Side-chain replacements in an antibody Fv against a cyclophilin TM1367-like protein

The target, a cyclophilin TM1367-like domain-containing protein from Chloroflexota, possibly shown as a single domain: MEGRKIRIEIEGLEFTIEINSTQLADLVWDKLPMEASINLWGDEIYFQTDIEFEPNDLKQVVGIGDVAFWPPGKALCLFFGQTPMSTRDEIRPASGVDVFGKLLVEPKLLKVVKPGQSINLAKVQDLS

The starting Fv: VH: EVQLQQSGVELVRAGSSVKMSCKASGYTSTLTVINWVKQRPGQGLEWIGYNFAGLGYSAYNEKFKGKTTLTVDKSSSTAYMQLRSLTSEDSAVYFCAREVYKDNVFIIEYWGQGTTLTVSS VL: DIQMTQIPSSLSASLGDRVSISCRASQDIYYDLNWYQQKPDGTIKLLIYFADTLQSGVPSRFSGSGSGTDYSLTISNLEQEDIATYFCQQDFYVHETFGGGTKLEIK

Co-folded model of the target and the binder:
């Protein structure tokens, strides 16, 4: 229903994601702002965080535009297409992830990023 | 339904510049990703680049960087391609093509009719 | 850049025949392989996307298959209107690339 928005910047590329109201989403929100260096795995951007969370609902299949947490690497993941584990009909992470948000931009935009680029995440807040 | 109407035939002198247009119309007139493709006479298709409408971002085939500028005017649903420093190698038909998000993939679903460019020495 | 090798470059067949066109990518493109038809008047339309999904309004005699680096387009029961040049295209990587094309003629 109501979704908090996070502004993301990757070297001249700006867009937003919307996160849900789960405990994971709250933990992510409370850690903002964040800065990291991105990694790519097919059409997945991921980067390590210091978030400690034990998800109880891990998905083995995700959708284009999903934003998730990958527990083994304490990583945030943005999915924008096929990964090396994907099948014809399913986009698959390396292992189970906890989906907590979605891209509010056309996912194809993310195909232009390169590994090692800086990613910055910050709260989208009203003026006042 | 969706139509991409490209500007007409261009005959220009070598060394000059040209700016072509590609206007979206029909049921959905929103431009999101507009591709540009070159086809020389009797040859295949060569990707030039694409522009994300309204975001001011373009990705280019390295061969066309510096030669080409891709822009979009969202208010008129019109994409533009400018070619500069024209030579005879630029004589070709140039297509615009709109990508759409369909069935969880991006596809080039709609093609313009092409603009024929002839560069004279 | 991803190289797309399309074979054959030209093809001559009879009405009612079944033909296949091969498209090979220099590395995995994860099913993101599309097929286009260019009619003699120069107009281009999408036939098949994401390896094997038929575009709306395209006759069912067209089909696609493949995975990894190897893909094919099959046309069964060739009709006069199928005279065209056919192109494959990968759209997984930013630098999109097309196959060299296959010119189909009906003898």
């Amino acid at each position: 229903m109501e979704g908090r928005k996070i502004r993301i910047e990757i070297e001249g590329l700006e867009f937003t994601i919307e996160i849900n109201s789960t405990q994971l989403a709250d933990l992510v929100w409370d850690k903002l702002p964040m800065e990291a260096s991105i990694n790519l795995w097919g059409d997945e951007i991921y980067f390590q965080t210091d978030i400690e969370f034990e998800p109880n609902d891990l998905k083995q299949v995700v959708g284009i535009g999903d934003v998730a947490f990958w527990p083994p690497g304490k990583a945030l993941c943005l999915f924008f297409g096929q990964t090396p584990m994907s099948t014809r009909d399913e986009i698959r992470p390396a292992s189970g992830v906890d989906v907590f948000g979605k891209l509010l931009v056309e996912p194809k935009l993310l195909k232009v990023v390169k590994p090692g680029q800086s990613i910055n995440l910050a709260k989208v807040q009203d003026l006042s | 339904e969706v139509q991409l109407q490209q500007s007409g035939v261009e005959l220009v002198r070598a060394g000059s510049s040209v700016k072509m247009s590609c206007k979206a119309s029909g049921y959905t007139s929103t431009l999101t990703v507009i591709n540009w493709v070159k086809q020389r006479p009797g040859q295949g298709l060569e990707w030039i680049g694409y522009n994300f409408a309204g975001l001011g971002y373009s990705a280019y085939n390295e061969k066309f960087k510096g030669k080409t500028t891709l822009t979009v005017d969202k208010s008129s649903s019109t994409a533009y391609m400018q070619l500069r420093s024209l030579t005879s190698e630029d004589s070709a038909v140039y297509f615009c093509a709109r990508e759409v998000y369909k069935d969880n993939v991006f596809i080039i679903e709609y093609w313009g009719q092409g603009t024929t460019l002839t560069v004279s020495s | 850049d991803i190289q797309m090798t399309q074979i054959p470059s030209s093809l001559s067949a009879s009405l009612g025949d079944r033909v296949s066109i091969s498209c090979r990518a220099s590395q995995d493109i994860y099913y993101d392989l599309n097929w286009y038809q260019q009619k003699p008047d120069g107009t281009i339309k999408l036939l098949i996307y994401f390896a094997d999904t038929l575009q709306s309004g395209v006759p069912s005699r067209f089909s696609g298959s493949g995975s990894g680096t190897d893909y094919s387009l099959t046309i069964s029961n060739l009709e006069q209107e199928d005279i065209a040049t056919y192109f494959c295209q990968q759209d997984f990587y930013v630098h999109e690339t097309f196959g060299g094309g296959t010119k189909l003629e009906i003898k």

The site spans a helical segment bearing Lys108, Leu109, Lys111 and Val112, and loops bearing Gly42, Asp43 and Gln82 through Arg88. Binder residues are marked heavy-chain or light-chain and numbered sequentially along each chain; unmarked residues belong to the target. All structures here are modeled, and every binding effect is a prediction drawn from them. Each variant is built on and compared with the reference, the best design so far.

Heavy-chain V33A shortens a valine that rests against the target's Lys108. Binding after this replacement is predicted to be greatly reduced. The variant has no reliable pose, but the valine's two methyl groups probably support the lysine's hydrocarbon stem in a way alanine cannot.

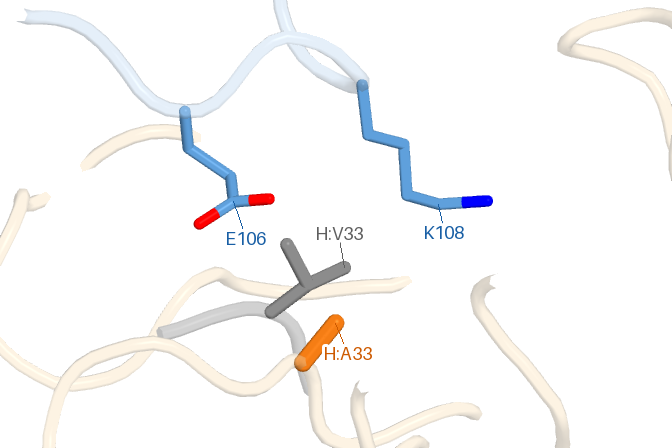
Heavy-chain V33A near Glu106 and Lys108, with the old side chain gray, the new one orange and target residues blue. Dashes in these pictures mark polar contacts in a single prediction; the text goes by what most predictions agree on, which may be fewer bonds.

Heavy-chain L55R and light-chain Y30S replace a leucine touching Leu109 and a tyrosine lying against Gln82 and Pro84. This binder is predicted to engage the target less tightly than the reference does. Its placement is uncertain, and either the added charge or the lost ring could be responsible.

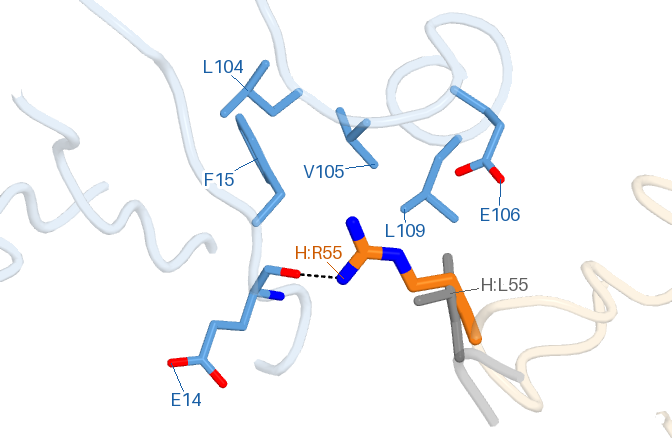
Heavy-chain L55R beside the target's Val105, Glu106 and Leu109.

The next variant carries light-chain Y31I and F92Y. The tyrosine contacts Thr87 and Arg88, while the phenylalanine meets Gly42, Asp43 and Gln82 and makes a backbone hydrogen bond to Lys111. The complex is expected to form far less readily, and no dependable pose emerges. Isoleucine may cover too little of the loop, or the added hydroxyl may not fit.

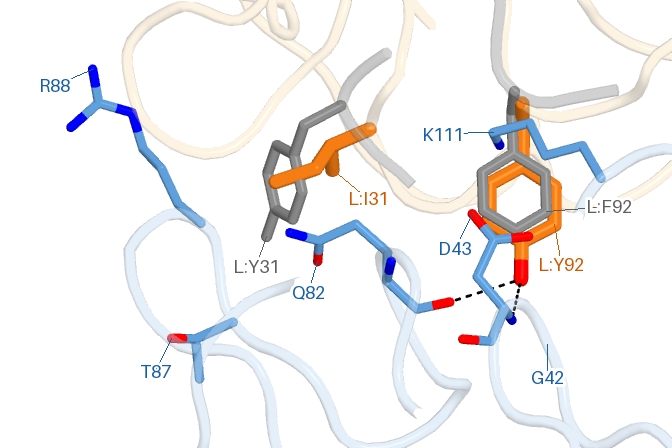
Light-chain Y31I and F92Y with the target's Gly42, Asp43, Gln82, Thr87, Arg88 and Lys111.

Heavy-chain Y57T and N104S shrink a tyrosine touching Val112 and an asparagine that just grazes Ile64. The computed verdict is reduced binding. With no trustworthy pose the cause is open, though threonine offers a nonpolar neighbor much less surface than tyrosine does.

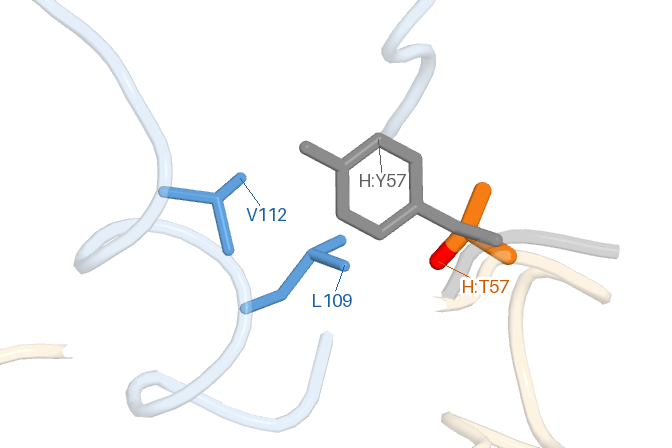
Heavy-chain Y57T, overlaid on the reference pose, near the target's Leu109 and Val112.

Heavy-chain N104Q lengthens the same asparagine, and light-chain Y93D puts an acid in place of a tyrosine with no lasting target contact. Predicted binding is reduced. The variant cannot be placed with confidence, and the sparse original contacts do not explain the loss.

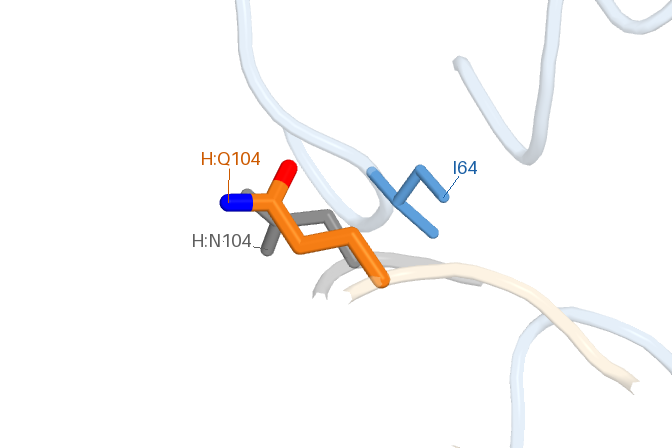
Heavy-chain N104Q beside the target's Ile64.

Light-chain Y30F removes the hydroxyl from the ring against Gln82 and Pro84, while light-chain H95P replaces a histidine with no persistent target contact. This binder is predicted to engage the target more tightly, and it becomes the reference. The phenylalanine keeps both contacts and adds Thr83, although light-chain Val94 leaves Val112. The proline makes no steady contact. A less polar ring may sit better here, or proline may stiffen its own loop; the two effects cannot be separated.

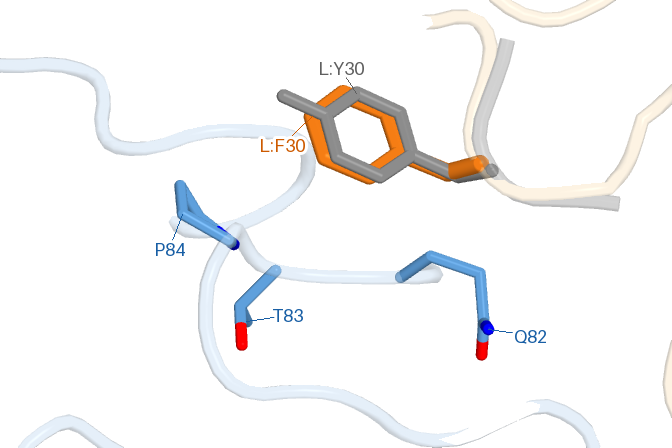
Light-chain Y30F with the target's Gln82, Thr83 and Pro84.

Heavy-chain L55E and N104R introduce charges in place of the leucine, now against Val105, and the asparagine at the edge of Ile64. The complex is expected to form more readily, so both replacements join the reference. The glutamate still touches Val105, and the arginine lies against Asp89 and hydrogen bonds to its backbone, while light-chain Phe30 loses Thr83. Arginine's reach toward an acidic residue is a plausible benefit, but neither replacement is tested alone.

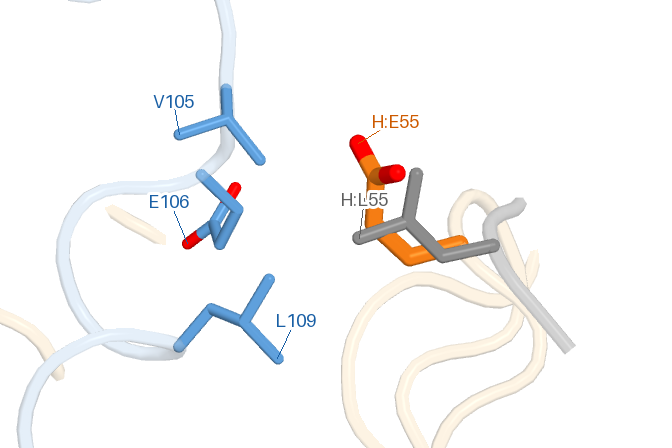
Heavy-chain L55E near the target's Val105, Glu106 and Leu109.

Light-chain F30L and E96Y replace the ring on Gln82 and Pro84 and a glutamate that brushes Lys108. The predicted verdict is greatly reduced binding, and the model settles on no clear pose. Losing a flat surface against proline could matter, as could exchanging an acid near the lysine for a bulky ring.

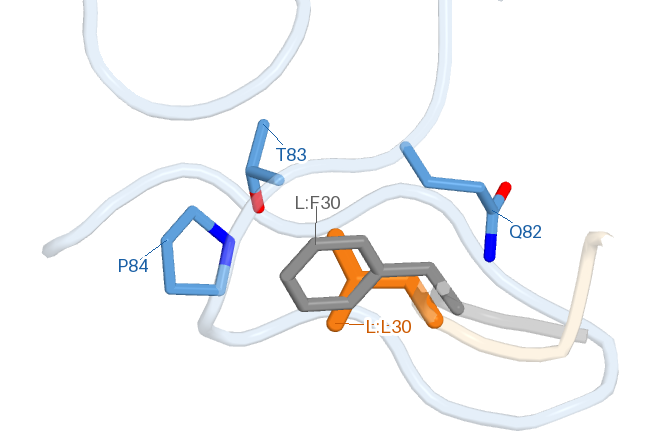
Light-chain F30L with the target's Gln82, Thr83 and Pro84.

Heavy-chain Y57G strips away a tyrosine that now contacts Leu13 and Leu109 and hydrogen bonds to the Glu14 backbone. Light-chain V94Y accompanies it, enlarging a valine beside Lys111. Binding is computed to be reduced. The glycine holds no steady contact, whereas the new tyrosine touches both Lys111 and Val112, and light-chain Asp91 gains a backbone hydrogen bond to Lys111. These additions apparently fail to repay the lost packing on the leucines.

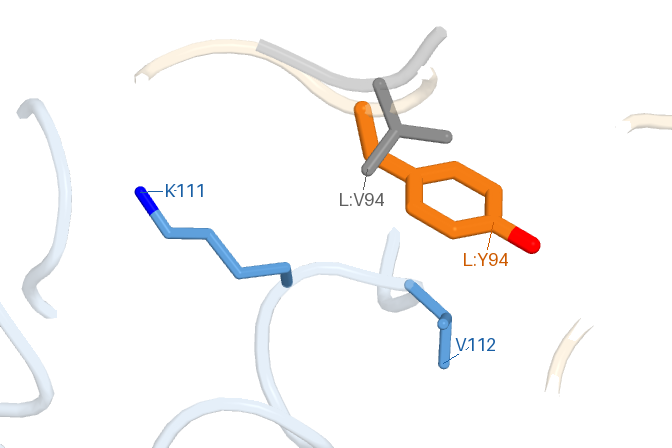
Light-chain V94Y beside the target's Lys111 and Val112.

Heavy-chain Y57I alone changes the same tyrosine, with its contacts to Leu13, Glu14 and Leu109. This binder is predicted to engage the target about as tightly as the reference, which keeps its tyrosine. Isoleucine retains only Leu109. Nonpolar contact with that leucine therefore seems sufficient, and the hydrogen bond dispensable, a reading consistent with the weaker predictions for the threonine and glycine variants.

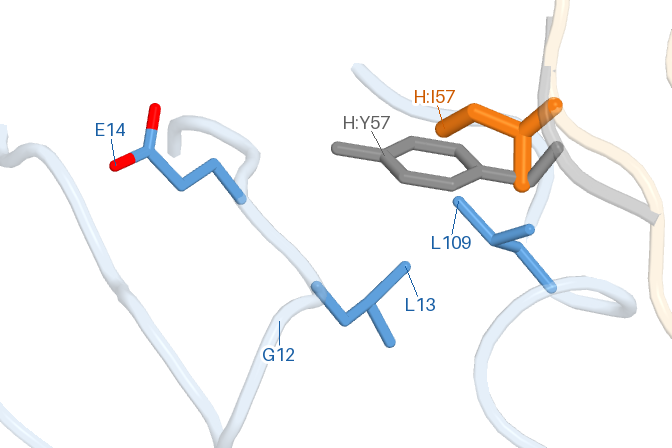
Heavy-chain Y57I among the target's Gly12, Leu13, Glu14 and Leu109.

Light-chain Y31W enlarges a ring that at this stage touches only Arg88. The complex is expected to form more readily, and the tryptophan is carried forward. It spans Ser86, Thr87 and Arg88. Since this is the only replacement, the gain belongs to it, probably because the broad indole covers more of the loop.

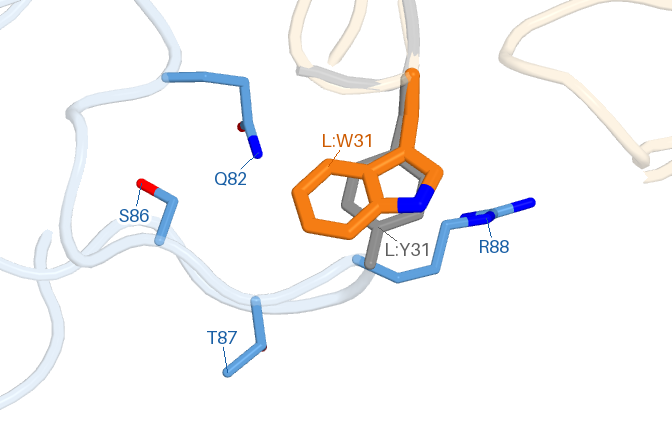
Light-chain Y31W with the target's Gln82, Ser86, Thr87 and Arg88.

Light-chain D91Y and F92L replace an aspartate salt-bridged to Lys108 and the phenylalanine against Gly42, Asp43 and Gln82, whose backbone bonds to Lys111. The computed verdict is much weaker binding. No credible pose remains to inspect, but a charge pair and an aromatic surface disappear together, and either loss could be costly.

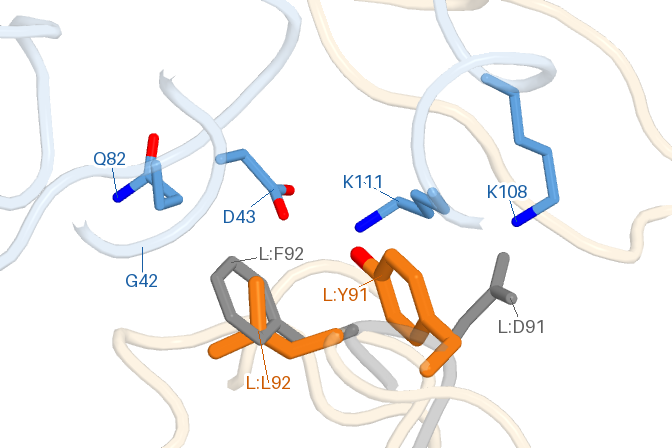
Light-chain D91Y and F92L with the target's Gly42, Asp43, Gln82, Lys108 and Lys111.

Light-chain F92S changes that phenylalanine again, alongside light-chain F50L, at a ring that contacts Gln82 and Arg88 and makes a backbone hydrogen bond to the latter. Predicted binding is sharply reduced. The leucine keeps only its packing on Arg88, and the serine only the bond to Lys111. Light-chain Asp52 gains contact with Arg88 and light-chain Asp91 a backbone bond to Lys111, but light-chain Asp32 comes close to the like-charged Asp43. Removing both rings from Gln82 likely costs most, perhaps compounded by that repulsion.

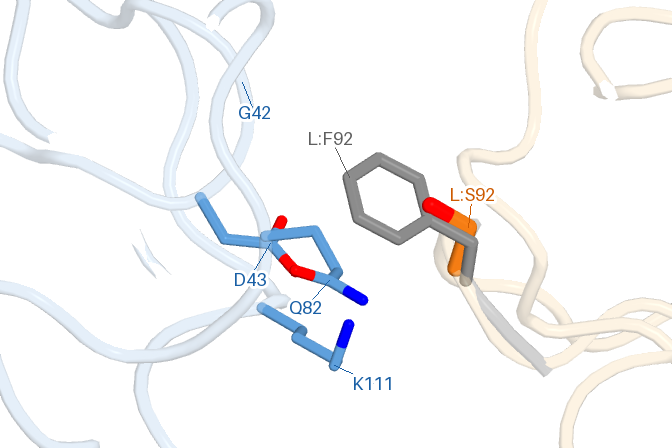
Light-chain F92S near the target's Gly42, Asp43, Gln82 and Lys111.

Heavy-chain F52W enlarges a phenylalanine that contacts Glu106, Lys108 and Leu109. This binder is predicted to engage the target less tightly than the reference does. Tryptophan keeps Glu106 and Leu109 but loses Lys108, suggesting that the larger ring cannot take up the same position against the lysine.

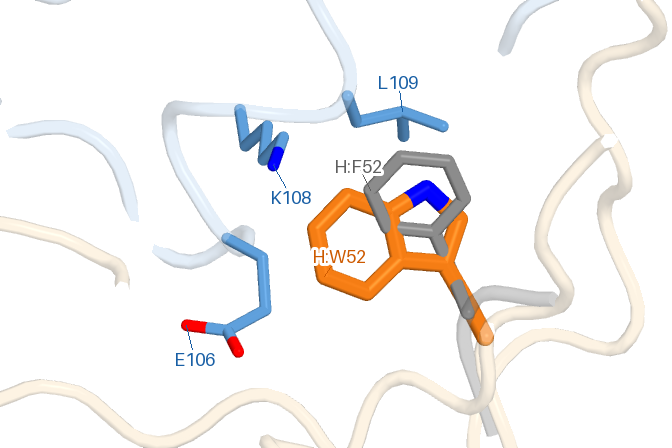
Heavy-chain F52W with the target's Glu106, Lys108 and Leu109.

Heavy-chain F52R puts a flexible, charged side chain in place of the same ring and its three contacts. The complex is expected to form far less readily. Arginine also keeps Glu106 and Leu109 and loses Lys108. Its greater penalty may come from giving up the ring altogether and bringing positive charge near the lysine.

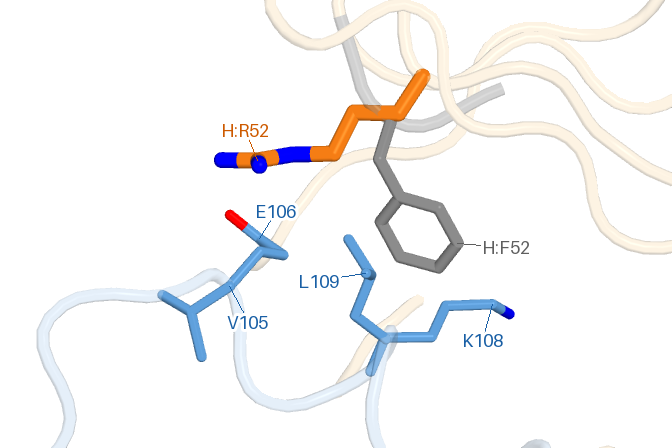
Heavy-chain F52R among the target's Val105, Glu106, Lys108 and Leu109.

Heavy-chain E55Y replaces the glutamate on Val105, while light-chain W31Y restores tyrosine in place of the indole spanning Ser86 to Arg88. The predicted verdict is reduced binding. Heavy-chain Tyr55 touches Val105, Glu106 and Leu109 and hydrogen bonds to the Glu106 backbone, and heavy-chain Tyr57 trades its Glu14 bond for contact with Val112. Light-chain Tyr31 reaches only Arg88. Undoing a known predicted gain probably contributes, so the heavy-chain replacement cannot be judged separately.

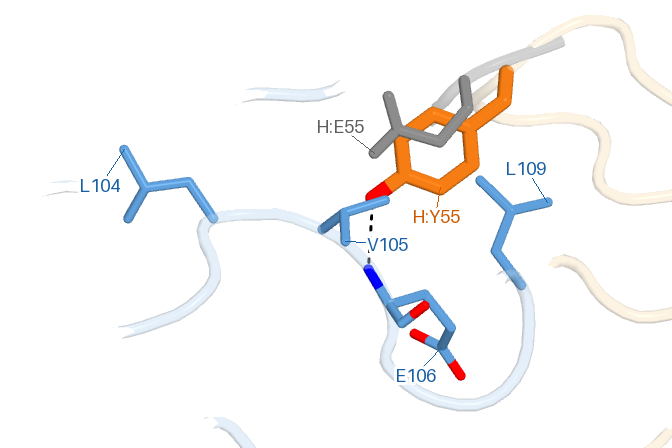
Heavy-chain E55Y with the target's Leu104, Val105, Glu106 and Leu109.

Light-chain F50E places an acid where the phenylalanine lies against Gln82 and Arg88. Binding after this replacement is computed to be greatly reduced. The backbone hydrogen bond to Arg88 survives and light-chain Asp32 gains a salt bridge to Lys111, but both packing contacts vanish. The glutamate forms no salt bridge with the arginine, which suggests that this position needs a ring more than an opposite charge.

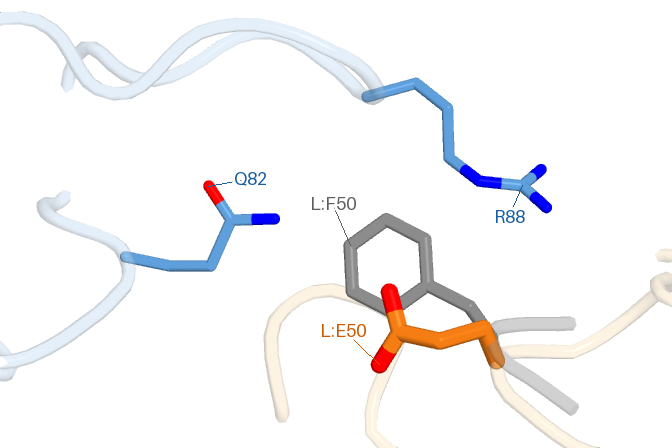
Light-chain F50E beside the target's Gln82 and Arg88.

The best design carries heavy-chain L55E and N104R with light-chain Y30F, Y31W and H95P. It has a confidently modeled interface and is predicted to bind far better than the starting Fv.

Its sequence: VH: EVQLQQSGVELVRAGSSVKMSCKASGYTSTLTVINWVKQRPGQGLEWIGYNFAGEGYSAYNEKFKGKTTLTVDKSSSTAYMQLRSLTSEDSAVYFCAREVYKDRVFIIEYWGQGTTLTVSS VL: DIQMTQIPSSLSASLGDRVSISCRASQDIFWDLNWYQQKPDGTIKLLIYFADTLQSGVPSRFSGSGSGTDYSLTISNLEQEDIATYFCQQDFYVPETFGGGTKLEIK

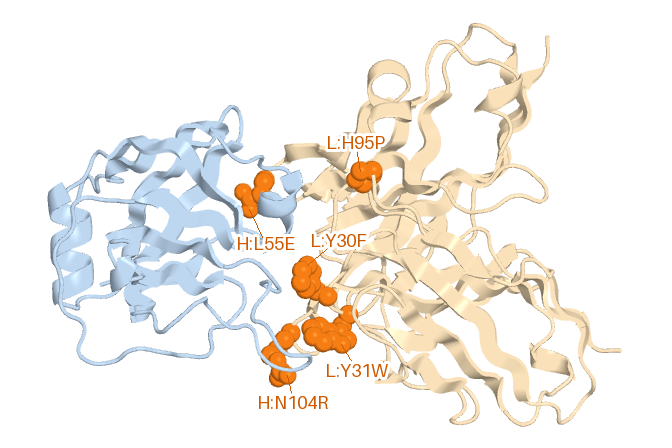
The final complex, with the target pale blue, the binder pale orange and side chains that differ from the start as orange spheres.

The predictions favor a binder that surrounds Lys108 with both nonpolar surface and negative charge. In the final model, heavy-chain Tyr50, Phe52 and Phe106 line the lysine, while heavy-chain Glu99 and light-chain Asp91 and Glu96 form salt bridges to it. Heavy-chain position 52 favors phenylalanine over tryptophan or arginine, and heavy-chain position 33 favors valine over alanine. Near Leu109, heavy-chain position 57 accepts tyrosine or isoleucine.

Along the loop from Gln82 to Arg88, the predictions favor aromatic residues at light-chain positions 30, 31, 50 and 92. Single replacements support tryptophan at 31 and phenylalanine at 50, while the evidence for phenylalanine at 30 and 92 comes from paired ones. Light-chain Asp52 and Thr53 supply polar partners for Arg88. Heavy-chain Glu55 and Arg104 and light-chain Pro95 are supported only as members of pairs, and the arginine's Asp89 contact is not evident in the final model. The changes to avoid are trading these rings for small or charged side chains, removing the acids around Lys108, and adding bulk that sacrifices contact with that lysine.